User: Which surface of the rhodanese-like domain-containing protein from Rozella allomycis does this minibinder cover?

Target: MQYVTASDLANLIRKESGNPTKTYEIIDMRDDDYVDGKIVDSINIPSEEFTEEVATRLCEKLKNKSLVIFHCHLSQVKHELGFYKVRGPSAAKLYENIIKDEGRDIFMQKIAVLEGGFSKWRNLFEHDADLYQNI

Starting binder: SEEELEELEEMKEELMEKFEKYFARQYARMMEQGLPTYDREVMKKFAEENPDLKNEKQSLIEEAKAIRAAVAAGGKGGAKAAKAAKKKKQ

Computed backbone of the complex, before any changes:
């Protein structure tokens, strides 16, 4: 599991704009806080609905993608005892564990978390219709 | 109005941050007890067994419903209603 920057993801989206098939998929893990805009072409799977069964089906559905990116609002929250993984990183870990448990080669697909989450994306790109859309 | 739309945007941002902090709190407590944060059934039971987490989440869900209603109404009056719902829970 790795992190991707908002800038790198924006470049990838623009590079593949107009392509009928994307090499990547963006999974937005927000729950009832899915009330604002979204990253263009992202899929919302609320974190509380992301059971092992749902994640297994997603792994099969996306098996031909080169990159799967998970995110929530912040991806990381500072706490007294350090930073805690939240919905995005937790979903990515479950997805990665299923790939490993099935004996699939994890080098065929990169599994990443969007650094800074939707918060950073909104801050950088909320006025760019190529990268940001209303729900 | 422009003021109502700006206020609604601030409420959305605040809600999103509150949800993330809520989950971080639940994850931290589960990790301190050695519980698997990747297991949705375990997470659901943990929230139900911890009334403060359960109550906080329900309050956030109600706030989210009010914000969705405000967005659907085009921001008029809805931002006021969402604000009132938020204050009622605090």
């Amino acid at each position: 599991m790795q992190y991707v920057t908002a800038s790198d993801l924006a470049n990838l989206i623009r590079k593949e704009s107009g392509n009928p098939t994307k090499t990547y998929e963006i999974i937005d893990m927000r729950d009832d806080d899915y009330v604002d805009g979204k990253i263009v072409d992202s899929i919302n799977i609320p974190s509380e609905e992301f059971t092992e069964e749902v994640a297994t089906r997603l792994c099969e559905k996306l098996k031909n993608k080169s990159l799967v990116i998970f995110h929530c609002h912040l991806s990381q929250v500072k706490h007294e005892l350090g930073f805690y993984k939240v919905r995005g990183p937790s979903a990515a870990k479950l997805y990665e564990n299923i790939i490993k448990d099935e004996g699939r080669d994890i080098f065929m697909q990169k599994i990443a978390v969007l650094e800074g989450g939707f918060s950073k994306w909104r801050n950088l790109f909320e006025h760019d219709a190529d990268l940001y859309q209303n729900i | 109005s422009e003021e109502e739309l700006e206020e609604l945007e601030e409420m959305k941002e605040e809600l999103m941050e509150k949800f993330e902090k809520y989950f971080a709190r639940q994850y931290a407590r589960m990790m301190e007890q050695g519980l698997p944060t990747y297991d949705r059934e375990v997470m659901k039971k943990f929230a139900e067994e911890n009334p403060d987490l359960k109550n906080e989440k329900q309050s956030l869900i109600e706030e989210a419903k009010a914000i969705r209603a405000a967005v659907a109404a085009g921001g008029k009056g809805g931002a006021k209603a969402a604000k009132a719902a938020k204050k009622k829970k605090q």

Advisor: Its first helix runs from target R122, past an acidic loop (D31 to D36), to a patch around H73, L74 and Y84 to S90. Its third helix faces target D32, V35 and E48. All structures and binding effects here are computed, not measured.

User: Does F19N/K57N improve binding over the start?

Advisor: No, predicted binding declines sharply. Binder F19 lay against target D32 and D33, and binder K57 paired with target E48. No reliable pose emerges, and neither mutation can be blamed alone.

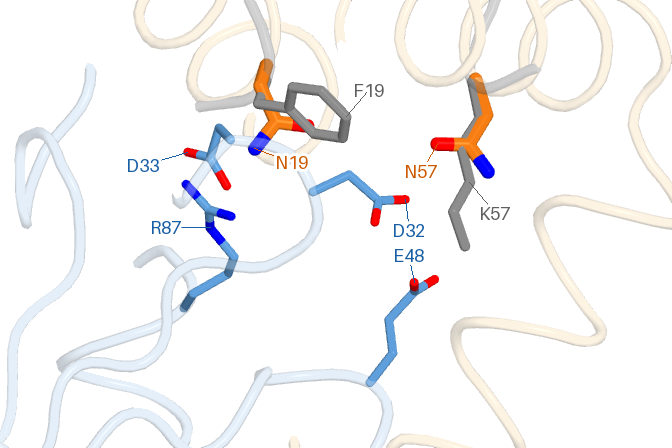
F19N/K57N on the earlier pose near target D32, D33 and E48, with old side chains gray, new ones orange and target residues blue. In every panel, a dashed line is a polar contact in that particular model; only those that persist from model to model count as bonds in the text.

User: Briefly: E13L/M31Y and binding?

Advisor: A predicted improvement, and both mutations carry forward. Binder L13 packs against target R122 in place of a salt bridge, while Y31 lacks the steady contact that methionine had with target Y84. Leucine may suit the arginine's hydrocarbon stem, though this pair cannot settle the credit.

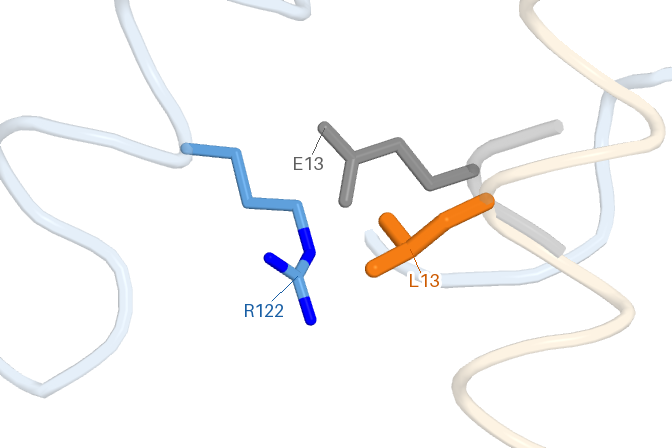
E13L beside target R122.

User: Predict the consequence of M16F/E17P for target engagement.

Advisor: Probably much weaker engagement, with no dependable pose. Binder M16 nestled among target D33, D36, H73 and F118, and binder E17 hydrogen-bonded to H73. A rigid ring may fit poorly, or proline may disrupt the first helix.

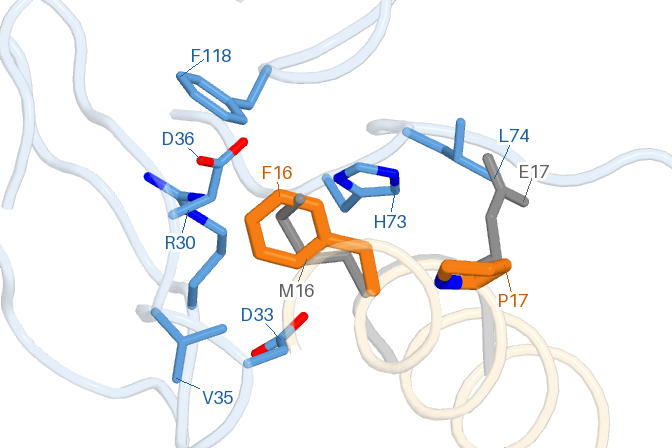
M16F/E17P near target D33, H73 and F118.

User: Does E17L/F23L/A24L/Y27G improve on the best design so far?

Advisor: No, predicted binding declines. Binder L17 loses the hydrogen bond to target H73, while L23 and G27 only graze the target, where both rings had lain against R87. The pose shifts, and binder L24 reaches target L74, apparently without making up the loss.

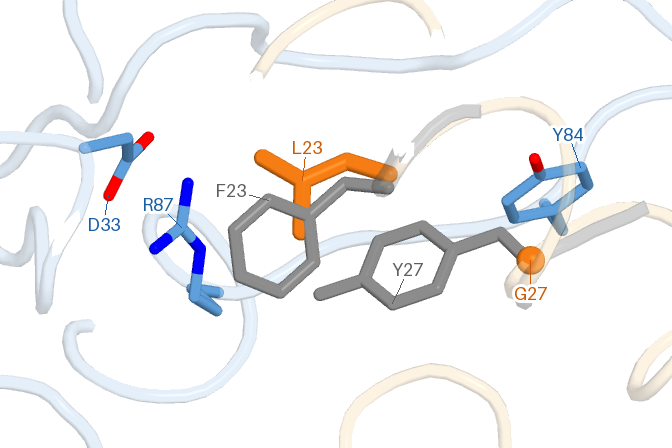
F23L/Y27G near target D33, Y84 and R87, with the old binder laid onto the new pose.

User: Briefly: L15K/E20Q?

Advisor: It is predicted to impair binding severely, leaving the pose uncertain. Binder L15 touched target V35, while binder E20 bonded to the backbone of target H73 and L74 and paired with R87. Losing either the hydrophobic contact or the negative charge could be responsible.

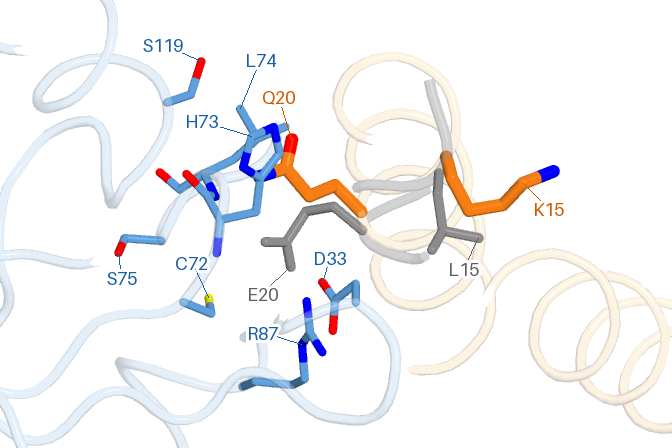
L15K/E20Q on the earlier pose near target H73, L74 and R87.

User: What should E17K/A28S do to engagement?

Advisor: Probably weaken it greatly. Binder E17 bonded to target H73, and binder A28 sat against target Y84. The mutations reverse a charge and make a small contact polar, but without a credible pose the cause stays open.

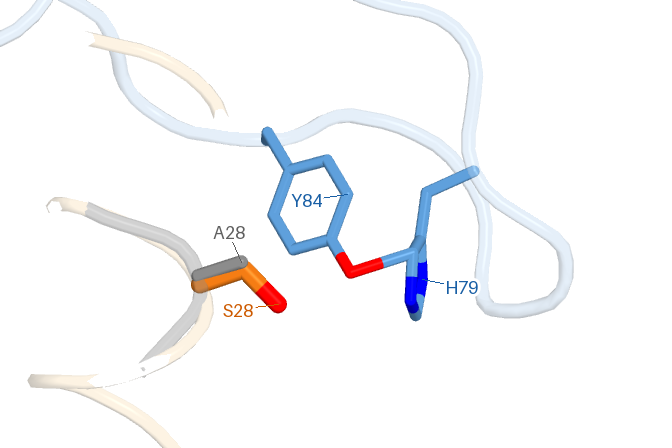
A28S on the earlier pose near target H79 and Y84.

User: Does A24S/K57L bind better than the best design so far?

Advisor: No, predicted binding falls steeply, and no pose is convincing. Serine puts a hydroxyl where binder A24 met the hydrophobic target V77, and leucine cannot keep binder K57's salt bridge to target E48. Either could matter.

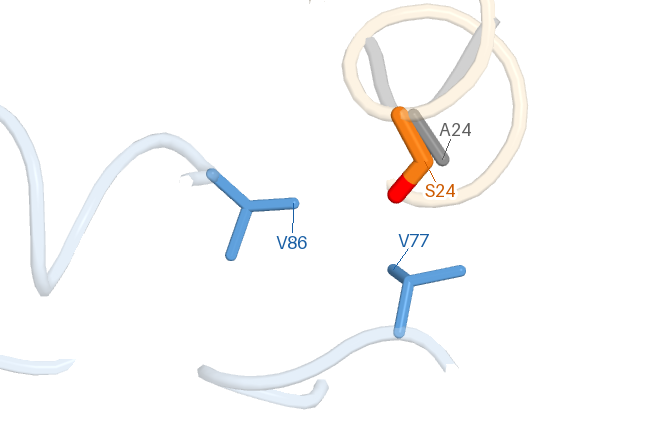
A24S on the earlier pose near target V77 and V86.

User: In short, M16K and binding?

Advisor: A large predicted loss, with no settled pose. Binder M16 touched target H73 and F118 as well as D33 and D36. Despite those acids, the site seems to prefer an uncharged side chain, perhaps because burying lysine costs too much.

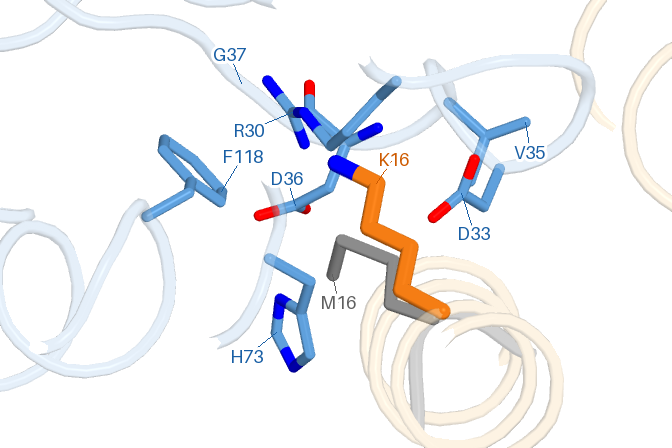
M16K on the earlier pose near target D33, D36, H73 and F118.

User: Predict how E20D affects engagement.

Advisor: Probably no change, so binder E20 stays. The shorter aspartate still pairs with target R87 and bonds to H73 and the L74 backbone, though it sits near the like-charged D33. Charge may matter more here than length.

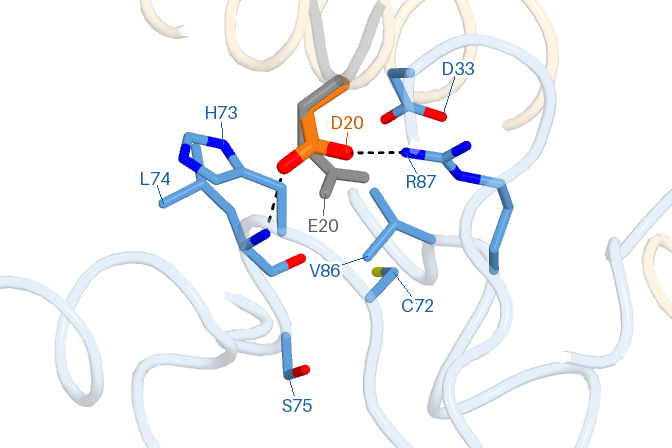
E20D near target D33, H73, L74 and R87.

User: Compared with the best design so far, does I61K improve binding?

Advisor: Yes, predicted binding improves, and K61 is kept. On the binder's third helix, isoleucine only brushed target D32, whereas lysine forms salt bridges with D32 and E48. A long, positive side chain plausibly complements this acidic patch.

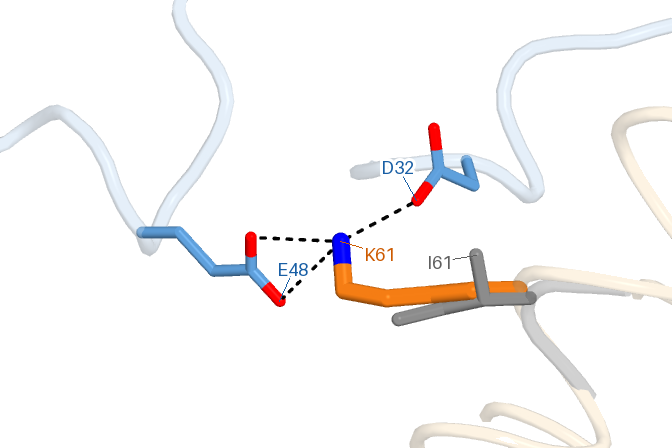
I61K beside target D32 and E48.

User: Briefly: F23R/Y27I?

Advisor: It is expected to impair binding heavily. Binder F23 rested on target D31 and R87, and binder Y27 on target K85 to R87 and S90. No trustworthy pose remains, possibly because both flat rings are gone.

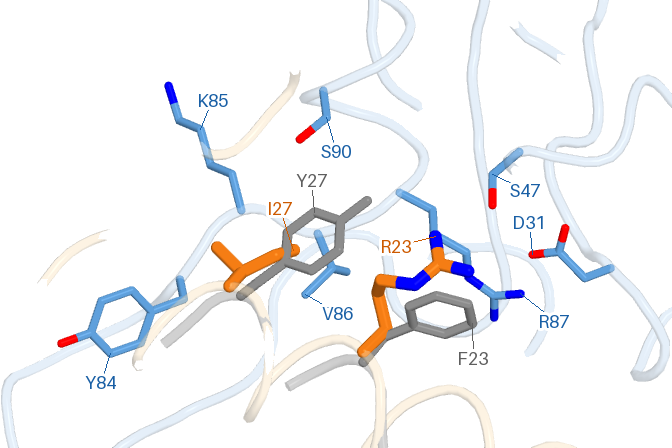
F23R/Y27I on the earlier pose near target D31, K85, R87 and S90.

User: What follows for engagement from L13E?

Advisor: Probably weaker engagement, so leucine stays. This reversal restores binder E13's salt bridge to target R122, while binder E9 loses its own. Tested alone, leucine's packing appears to be worth more than that exchange.

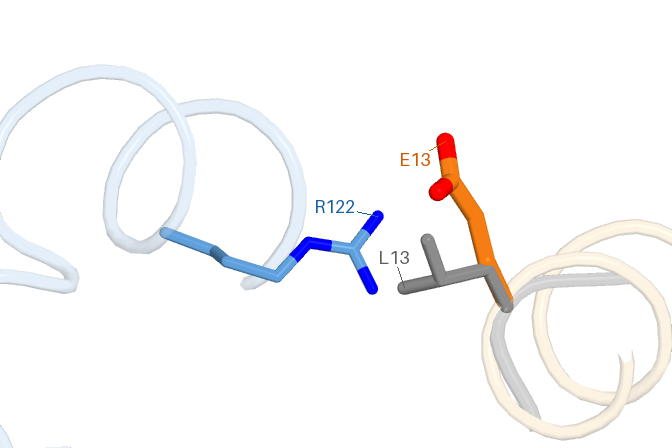
L13E beside target R122.

User: Is binding improved by L15V/F23D/K57H/A64H?

Advisor: No, it drops far in the prediction, with no clear pose. Binder L15, F23, K57 and A64 met target V35, D31, E48 and D32 respectively. Aspartate could repel target D31 and histidine could crowd D32, but the effects cannot be separated.

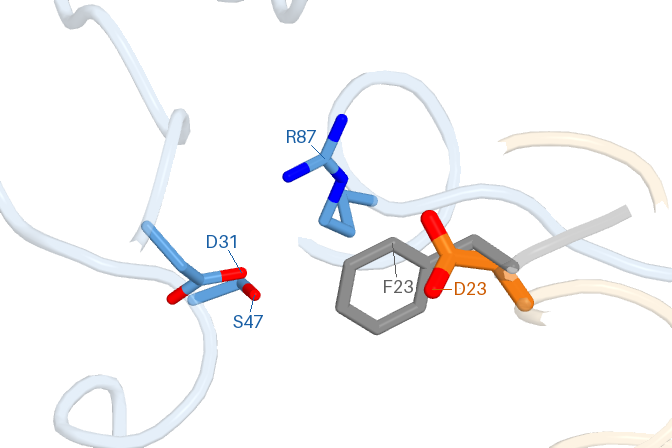
F23D near target D31, S47 and R87.

User: In brief, L13E/Y38D and binding?

Advisor: A severe predicted loss, leaving no reliable pose. Binder L13 touched target R122, and Y38, in a binder loop, covered target S90, K93 and L94. L13E alone costs less, which suggests that replacing the ring with an acid adds to the damage.

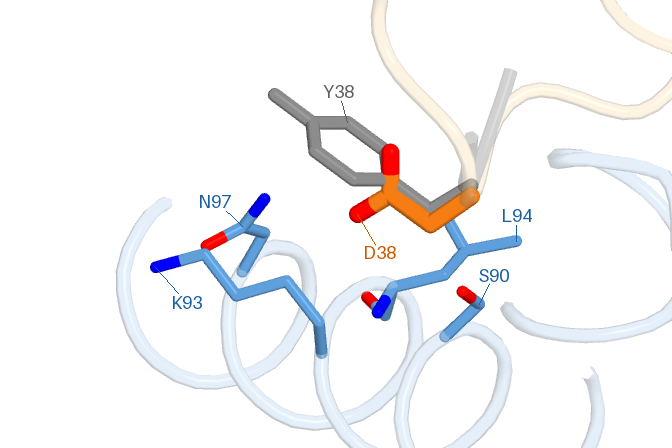
Y38D on the earlier pose near target S90, K93 and L94.

User: Predict the consequence of Y27R.

Advisor: Probably far weaker engagement. Binder Y27 lay along target K85 to R87 and S90. Arginine still reaches target Y84, K85 and R87 and bonds to S90, so the contacts do not fully explain the drop. Its charge may sit badly beside K85 and R87.

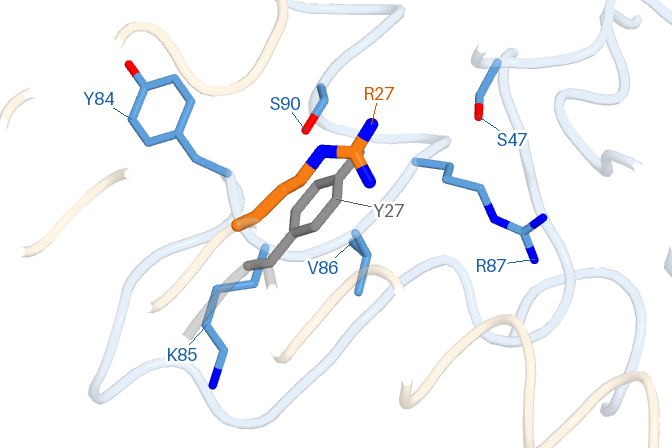
Y27R near target Y84, K85, R87 and S90.

User: Does L13E/L15I/F19N/F23W improve on the best design so far?

Advisor: Yes, predicted binding improves, and all four carry forward. Binder N19 replaces ring packing with hydrogen bonds to target D31 and D33. Binder W23 keeps an aromatic face on target D31 and R87, reaches E48 and hydrogen-bonds to D31. Binder E13 pairs with target R122, while binder I15 only skims target V35. The new donors plausibly suit the acidic loop, though neither is tested alone.

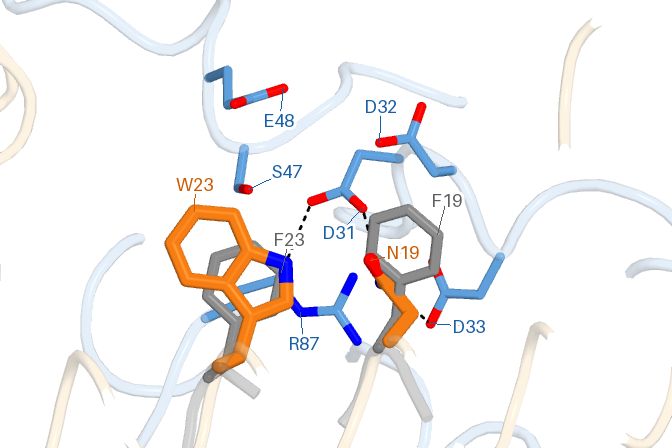
F19N/F23W near target D31, D33, E48 and R87.

User: Briefly: K12E and binding?

Advisor: No predicted effect, so binder K12 stays. Glutamate still touches target V35 and D36, but the salt bridge to D36 becomes a meeting of like charges. That bridge apparently contributes little.

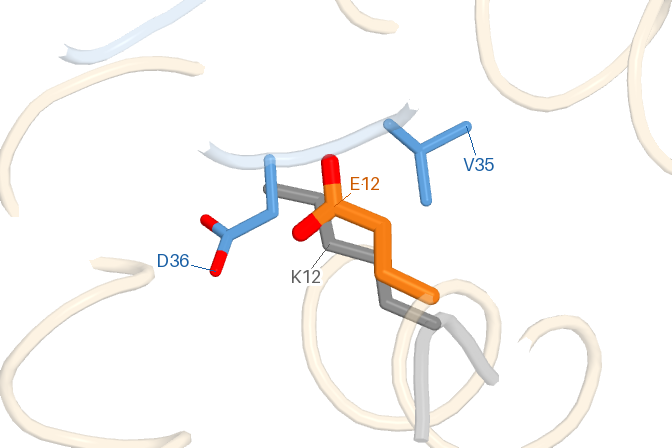
K12E beside target V35 and D36.

User: Which design is best overall?

Advisor: The one carrying L15I/F19N/F23W/M31Y/I61K, predicted to bind far better than the start, with a confidently modelled interface. Position 13 is back to glutamate, and binder Y31 now touches target Y84 and K85.

Final binder: SEEELEELEEMKEEIMEKNEKYWARQYARMYEQGLPTYDREVMKKFAEENPDLKNEKQSLKEEAKAIRAAVAAGGKGGAKAAKAAKKKKQ

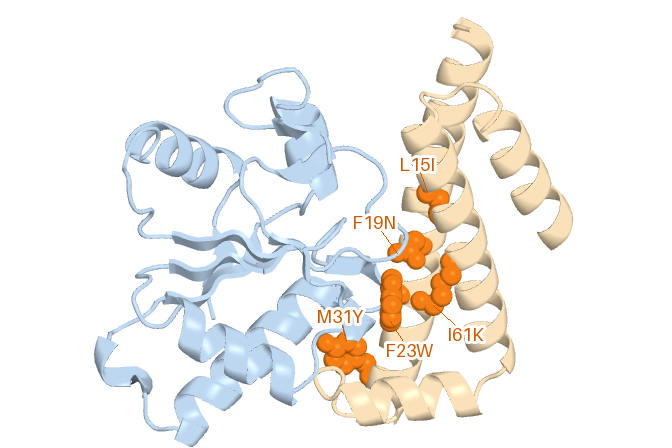
The final complex, with the target pale blue, the binder pale orange and side chains that differ from the start as orange spheres.

User: What does this target want from a binder?

Advisor: The predictions favor hydrogen-bond donors and positive charge facing target D31 to D33 and E48. Binder K61 is the clearest case, while N19 and W23 are supported only as part of a group. Along the binder's first helix they favor methionine at 16, an acid at 20 to pair with target R87, and tyrosine at 27, with loop Y38 probably helping too.

Binder position 12 tolerates either charge, and 13 prefers leucine to glutamate when changed alone. The predictions argue against lysine at 16 and arginine at 27 and, less directly, against proline in the first helix or losing the rings at 23 and 38.